The target is the phosphoesterase HXTX from Bacteroidota.

Target sequence: MEANPLILTLTLNQEAFDFFTQLRTEYFPPERNYLQAHLTLFHHLPPSENSVLDTLTEICKHQKAMDLEVSDLMSLGNGVAFKIDSQELFELYKHLQSQWEPFLIPQDKQKLRPHITIQNKVKPEVAKETEKEVRQTFNPFRIIGTGFTLWEYMGGPWKLYHQFTFLSE

Starting minibinder sequence: MSVLHKRMEAFVENPTAETIYAFYDAADDLYEAMRPFSLEELKRYFKVFLKHKELMKKDDRELMVGQFKHLIKEQKEEDEEERRRR

Predicted starting complex, target first:
Amino acid sequence: MEANPLILTLTLNQEAFDFFTQLRTEYFPPERNYLQAHLTLFHHLPPSENSVLDTLTEICKHQKAMDLEVSDLMSLGNGVAFKIDSQELFELYKHLQSQWEPFLIPQDKQKLRPHITIQNKVKPEVAKETEKEVRQTFNPFRIIGTGFTLWEYMGGPWKLYHQFTFLSE
Amino acid sequence: MSVLHKRMEAFVENPTAETIYAFYDAADDLYEAMRPFSLEELKRYFKVFLKHKELMKKDDRELMVGQFKHLIKEQKEEDEEERRRR
Repeated sequence: MEANPLILTLTLNQEAFDFFTQLRTEYFPPERNYLQAHLTLFHHLPPSENSVLDTLTEICKHQKAMDLEVSDLMSLGNGVAFKIDSQELFELYKHLQSQWEPFLIPQDKQKLRPHITIQNKVKPEVAKETEKEVRQTFNPFRIIGTGFTLWEYMGGPWKLYHQFTFLSE
Repeated sequence: MSVLHKRMEAFVENPTAETIYAFYDAADDLYEAMRPFSLEELKRYFKVFLKHKELMKKDDRELMVGQFKHLIKEQKEEDEEERRRR
């Protein structure tokens, strides 16, 4: 019997969160659109491991708000996402991997490919059309990582568990 | 192994509409749900899926076929690049 695992996301500034969540409303099939916009870092963390909360708390004593580039669109086959680039995020992710290695699942030991999904579970031709449409007005832009959010995975919707905030400057 | 990975394994062990939809309905994002599978797992799961694809409605199985094909192609390209890097 397993307790529900935790999901870790990077918290986005409100303007970015609203922008990507609105795109999910527009492009994600409404019958499947249970989640708001998110940037997942870890997919399966143990709910009873003190190191998860302790490590995130300690990091947030010193971590400043993080600059991120929304650099390109990304095909998911049956959907579309925005590709996110940040050396600082990549290094933070590697640090977390090293701290948590003994309890990470294989998915969470992979190289981070940060992205924000706006569409999935559509036919490939629909996804290609969405990518074409969005690309017509897309130019790279910057967003801000403002903290961490831990979620309890409930088999569909995610339940908020804890939030951690980076230093504002 | 993630919850969704366990559900895919359950389908492979006991192919029924119930087991495949336990995976499919819980996966908000098929790419993210299936991306962690190794190339060997993707090929094995796809073979079993194709054998039992009629367990899903037509539109649903077409999405699954597409996602398997996309990820298998992506993983083959990544493995080839890694081999060249040595």

Every structure and effect described here comes from computational prediction, not from measurement.

The first mutant, L63I in binder helix 5, is predicted to bind far better than the starting design. Leucine rests against target K121, V122 and K123. Isoleucine keeps these contacts and adds packing and a backbone hydrogen bond with target N78, while binder D59 and E62 engage target K123. A side chain that branches closer to the backbone may fit this surface more snugly. This mutant becomes the running best.

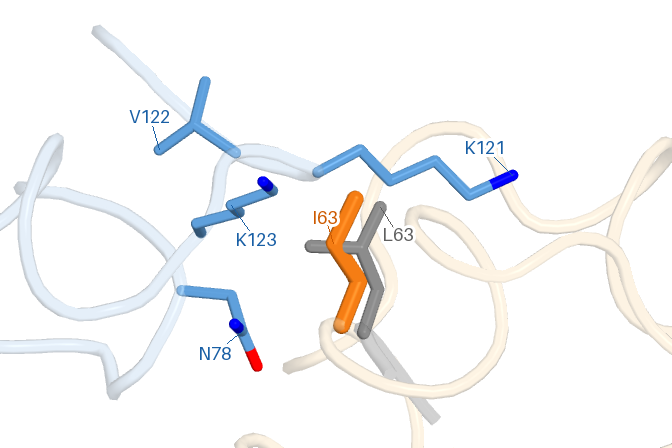
L63I, with the old side chain in gray, the new one in orange, and target N78, K121, V122 and K123 in blue. These views use one predicted model apiece and draw its polar contacts as dashes; the text counts only contacts that most of the models share.

Combining L30Y in helix 3 with H70W in helix 5 is expected to reduce affinity sharply. Tyrosine still touches target K121 but lacks leucine's backbone hydrogen bond to target N120, and binder Y24 loses its hold on K121. Tryptophan covers target S75, L76 and G77 as histidine does, without the hydrogen bond to the S75 backbone. This pair alone cannot show which mutation is responsible, and neither is kept.

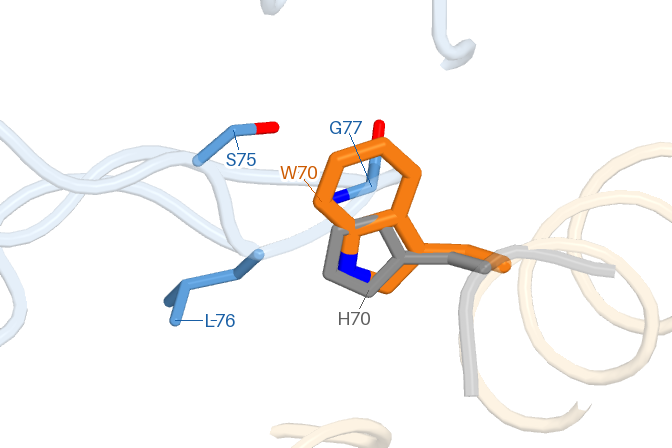
H70W from the double mutant, beside target S75, L76 and G77.

With H70W alone, predicted affinity is essentially unchanged. The ring again lies on target S75, L76 and G77 without histidine's hydrogen bond, so that bond appears dispensable. By inference, the previous loss comes mainly from L30Y. The running best still carries only L63I.

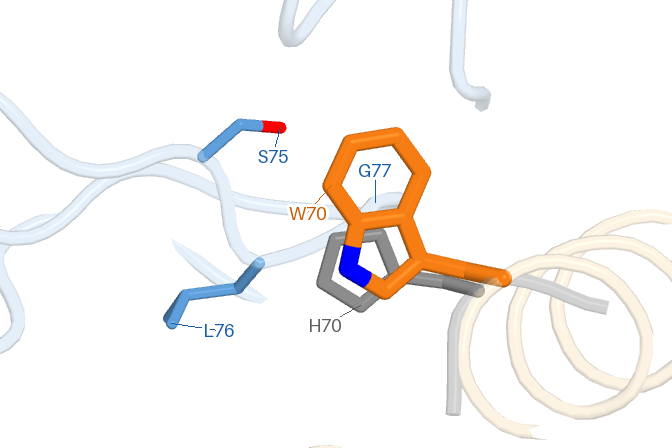
H70W as a single mutation, with target S75, L76 and G77.

The helix 3 mutant L30T is predicted to bind worse and is set aside. Threonine preserves leucine's contacts with target N120 and K121 and even adds a hydrogen bond to N120. However, binder I63 no longer touches target K123, and binder Q67 loses its backbone bond to target N78. The added polar contact may be a poor trade for leucine's larger nonpolar surface.

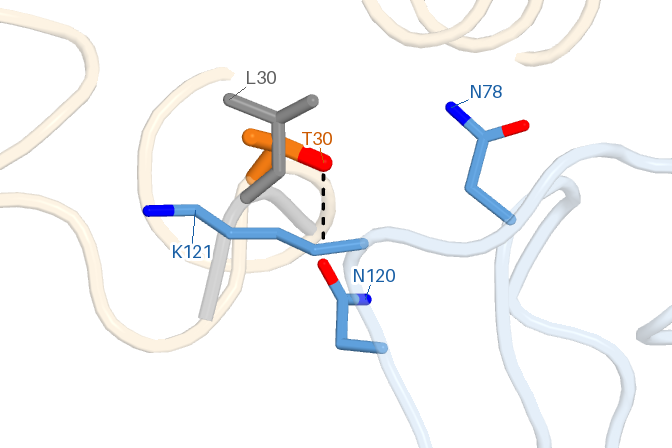
L30T near target N78, N120 and K121.

A26G, in helix 2, is expected to enhance affinity. Alanine only grazes target Y153, G155 and G156, whereas glycine makes a backbone hydrogen bond to Y153. Binder R7 also bonds to the target G155 backbone, and binder D28 meets target L35. The Y153 bond appears in some alanine variants too, so the benefit may lie in a closer approach once the methyl group is gone. A26G joins L63I in the running best.

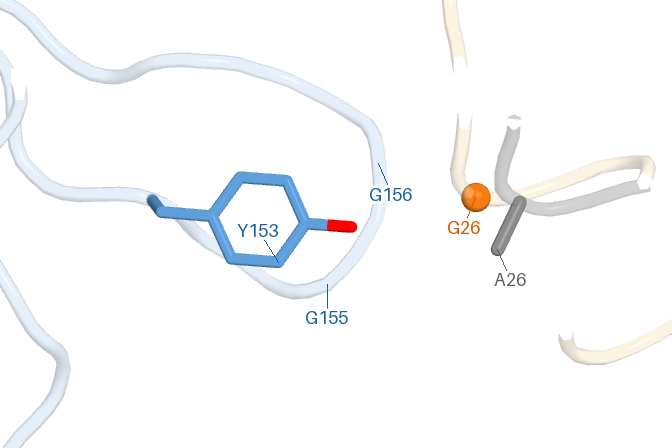
A26G facing target Y153, G155 and G156.

At the same position, G26I gives lower predicted affinity. Isoleucine finds no stable partner, and the backbone bond to target Y153 disappears, along with the contacts of binder V3 with Y153 and binder R7 with target G155. The site seems to leave little room for a side chain, and glycine stays.

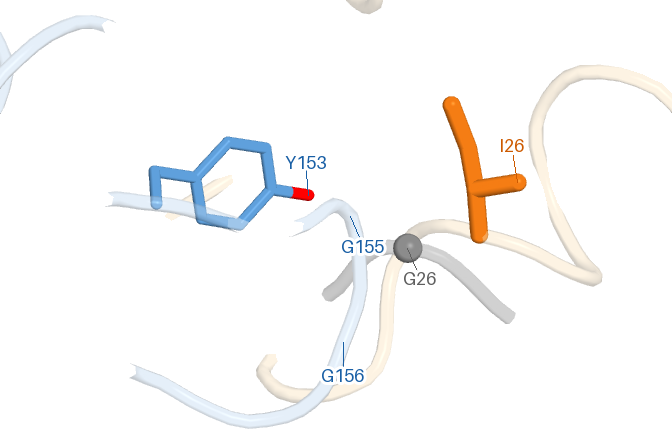
G26I alongside target Y153, G155 and G156.

The neighboring helix 2 mutation D25P is expected to reduce affinity greatly. Aspartate forms a salt bridge with target R32, while proline merely brushes target K121. Losing the charge pair is a likely cause, although proline may also strain the helix. The running best keeps D25.

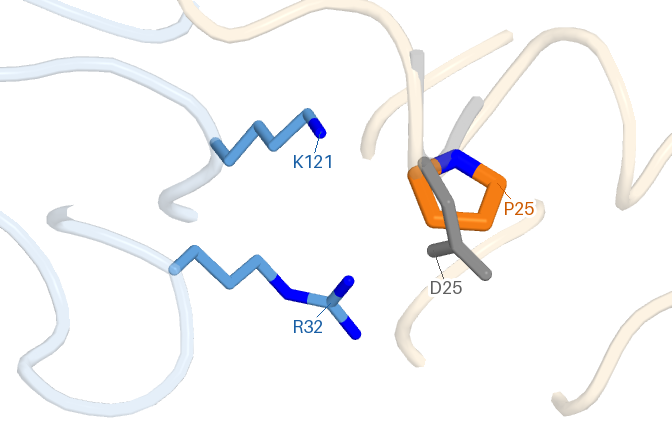
D25P with target R32 and K121.

Predicted affinity is higher with H70F in helix 5. Both rings lie against target S75, L76 and G77, so the contacts alone do not explain the gain. Phenylalanine is less polar than histidine and smaller than tryptophan, which may suit this compact, uncharged patch. H70F is carried forward with L63I and A26G.

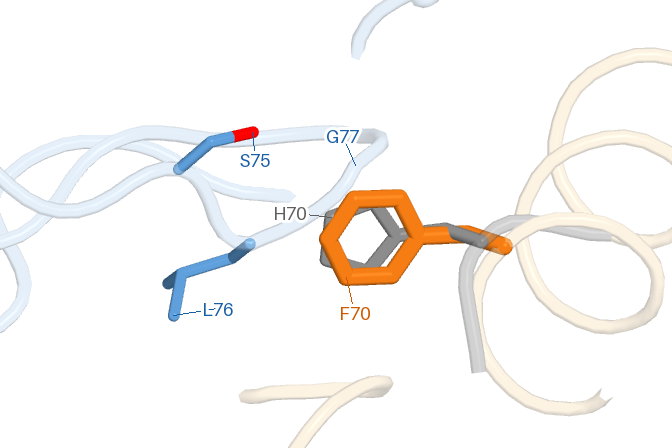
H70F against target S75, L76 and G77.

Restoring the original helix 5 residue with I63L yields a mutant predicted to bind worse. Here leucine touches target N78, K121, V122 and K123 just as isoleucine does, and adds a backbone bond to N78, so reaching N78 cannot by itself explain the preference. The losses lie elsewhere: binder D59 gives up its salt bridge to target K123, and binder E32 loses contacts with target Q107 and H115. Isoleucine, which may seat the whole binder better, is retained.

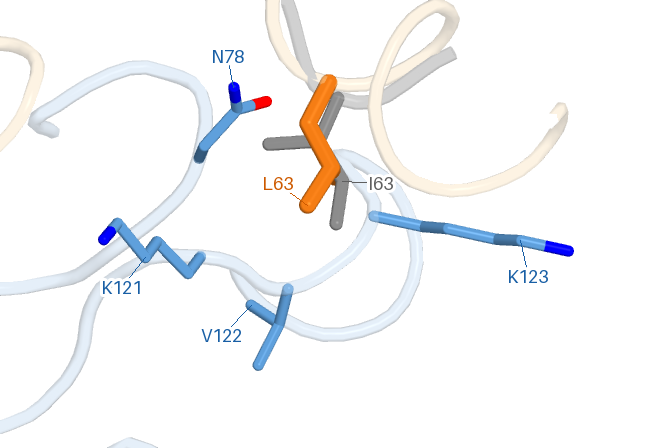
I63L among target N78, K121, V122 and K123.

Together, the loop mutation P36L and I63D in helix 5 are expected to reduce affinity. Leucine keeps proline's contact with target Q107 and also reaches target H43 and Q110. Aspartate holds on to target K121 but leaves N78, V122 and K123, and binder Y31 and E32 lose contacts too. Lost nonpolar packing at position 63 is a plausible cause, but the mutations are not tested separately. Both are dropped.

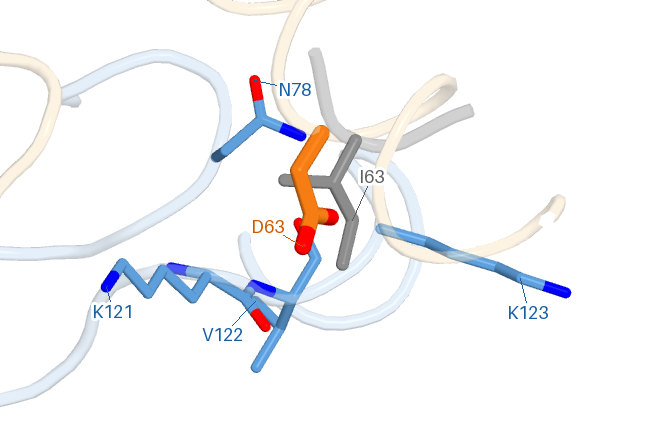
I63D from the double mutant, with target N78, K121, V122 and K123.

For F70E in helix 5, predicted affinity is far lower. Phenylalanine spans target S75, L76 and G77, whereas glutamate hardly reaches G77. A flexible, charged side chain probably cannot replace the ring on a patch that offers no opposite charge. F70 remains.

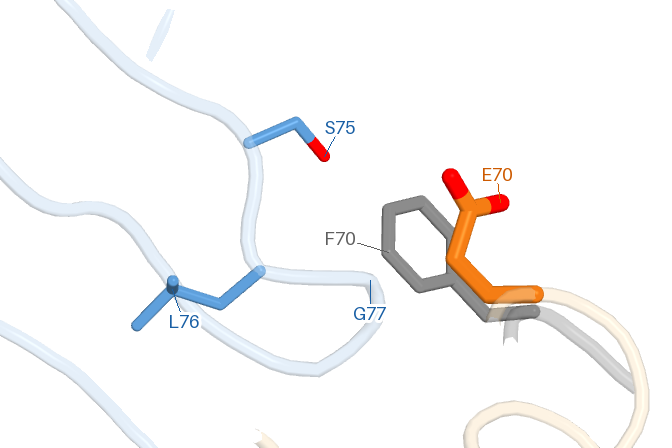
F70E next to target S75, L76 and G77.

The L30F mutant, in helix 3, is predicted to bind worse. Phenylalanine stays against target K121, but the backbone bond to target N120 is lost, as is the packing of binder Y24 on K121. The L30Y double mutant shares these losses, suggesting that an aromatic ring is too bulky here. Leucine is kept.

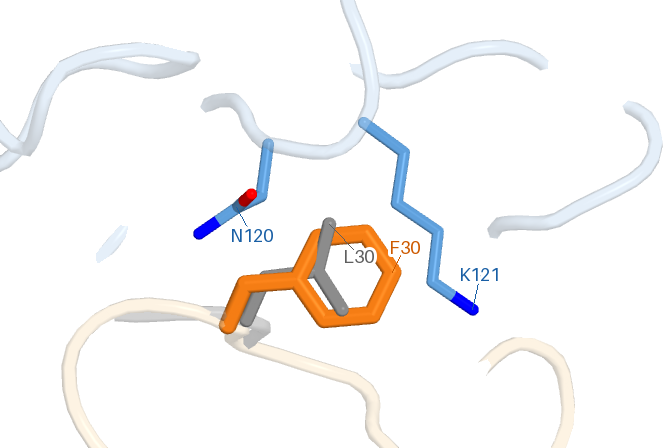
L30F beside target N120 and K121.

R35W, also in helix 3, is predicted to bind about as well as the running best. Arginine sits near the like charge of target R113, and tryptophan replaces that arrangement with direct packing. Binder E74 and E78, however, lose their salt bridges to R113. These effects may cancel, and the mutation is not adopted.

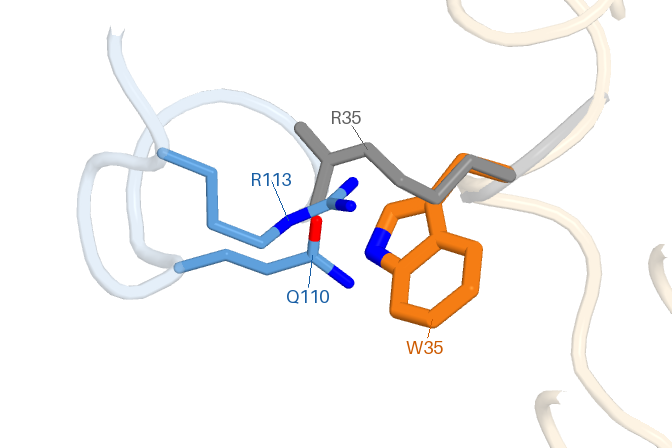
R35W near target Q110 and R113.

Pairing D29N, in the loop before helix 3, with G66S in helix 5 is expected to enhance affinity. Asparagine keeps aspartate's hydrogen bonds to target T117 and N120 without the charge. Where glycine scarcely meets target N78, serine hydrogen bonds to it and touches target P124. Binder D25 also gains a backbone bond to target Y34, and binder Q67 settles against N78. Serine's new contacts or easier burial of a neutral amide could account for the gain, and neither is isolated. Both mutations enter the running best.

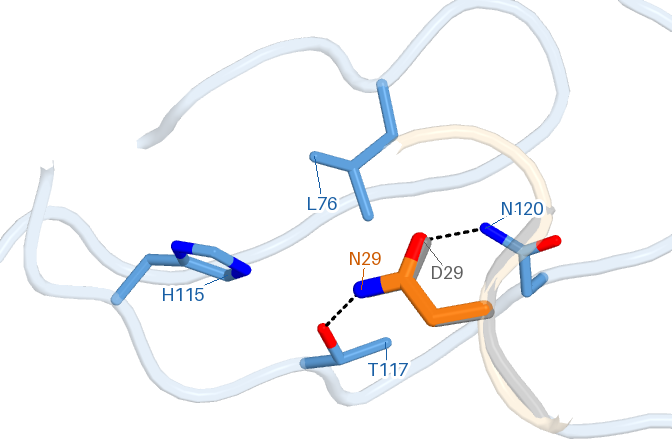
D29N from the double mutant, with target L76, H115, T117 and N120.

Y24W in helix 2 leaves predicted affinity about the same. Tryptophan preserves tyrosine's packing and backbone hydrogen bond with target K121 and additionally touches target R32. Either ring seems to serve, so tyrosine stays.

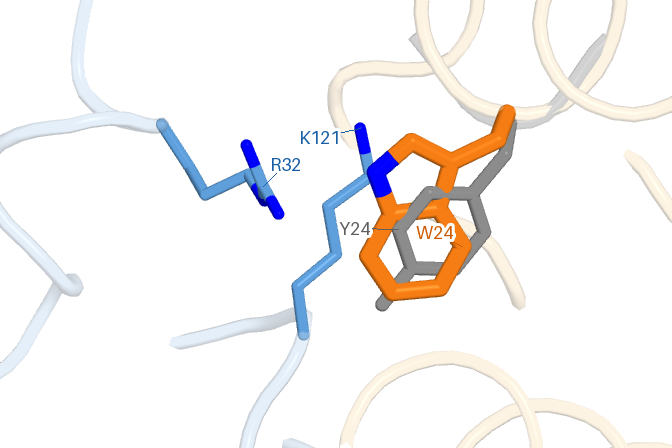
Y24W beside target R32 and K121.

The best design overall carries A26G, D29N, L63I, G66S and H70F, and is predicted to bind far better than the start.

Final sequence: MSVLHKRMEAFVENPTAETIYAFYDGADNLYEAMRPFSLEELKRYFKVFLKHKELMKKDDREIMVSQFKFLIKEQKEEDEEERRRR

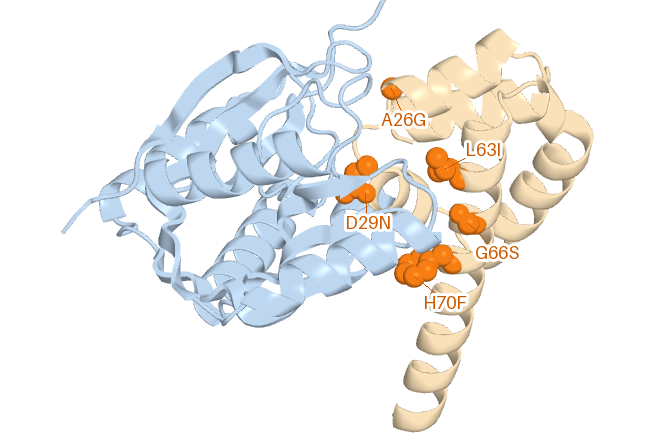
The final complex, with the target in pale blue, the binder in pale orange and the side chains that differ from the start as orange spheres.

The predictions favor a binder that engages this target through residues 24 to 32 and helix 5. On helix 5, they prefer isoleucine at 63 against target N78 and K121 to K123, and phenylalanine at 70 over target S75 to G77. In the earlier segment, they favor aspartate at 25 opposite target R32, glycine at 26 beside target Y153, and leucine at 30, with its backbone bonded to target N120. Asparagine at 29 and serine at 66 are supported only as a pair. Binder Y31, E32 and the acidic residues facing target R24, R113 and K123 also line the modelled interface, but their importance is untested.

The mutations to avoid, on these predictions, are proline at 25, bulk at 26, threonine or an aromatic ring at 30, leucine and possibly aspartate at 63, and glutamate at 70. Tryptophan at 24, 35 or 70 brings no expected gain in affinity where it is tried, which suggests that fit matters more to this target than side-chain size.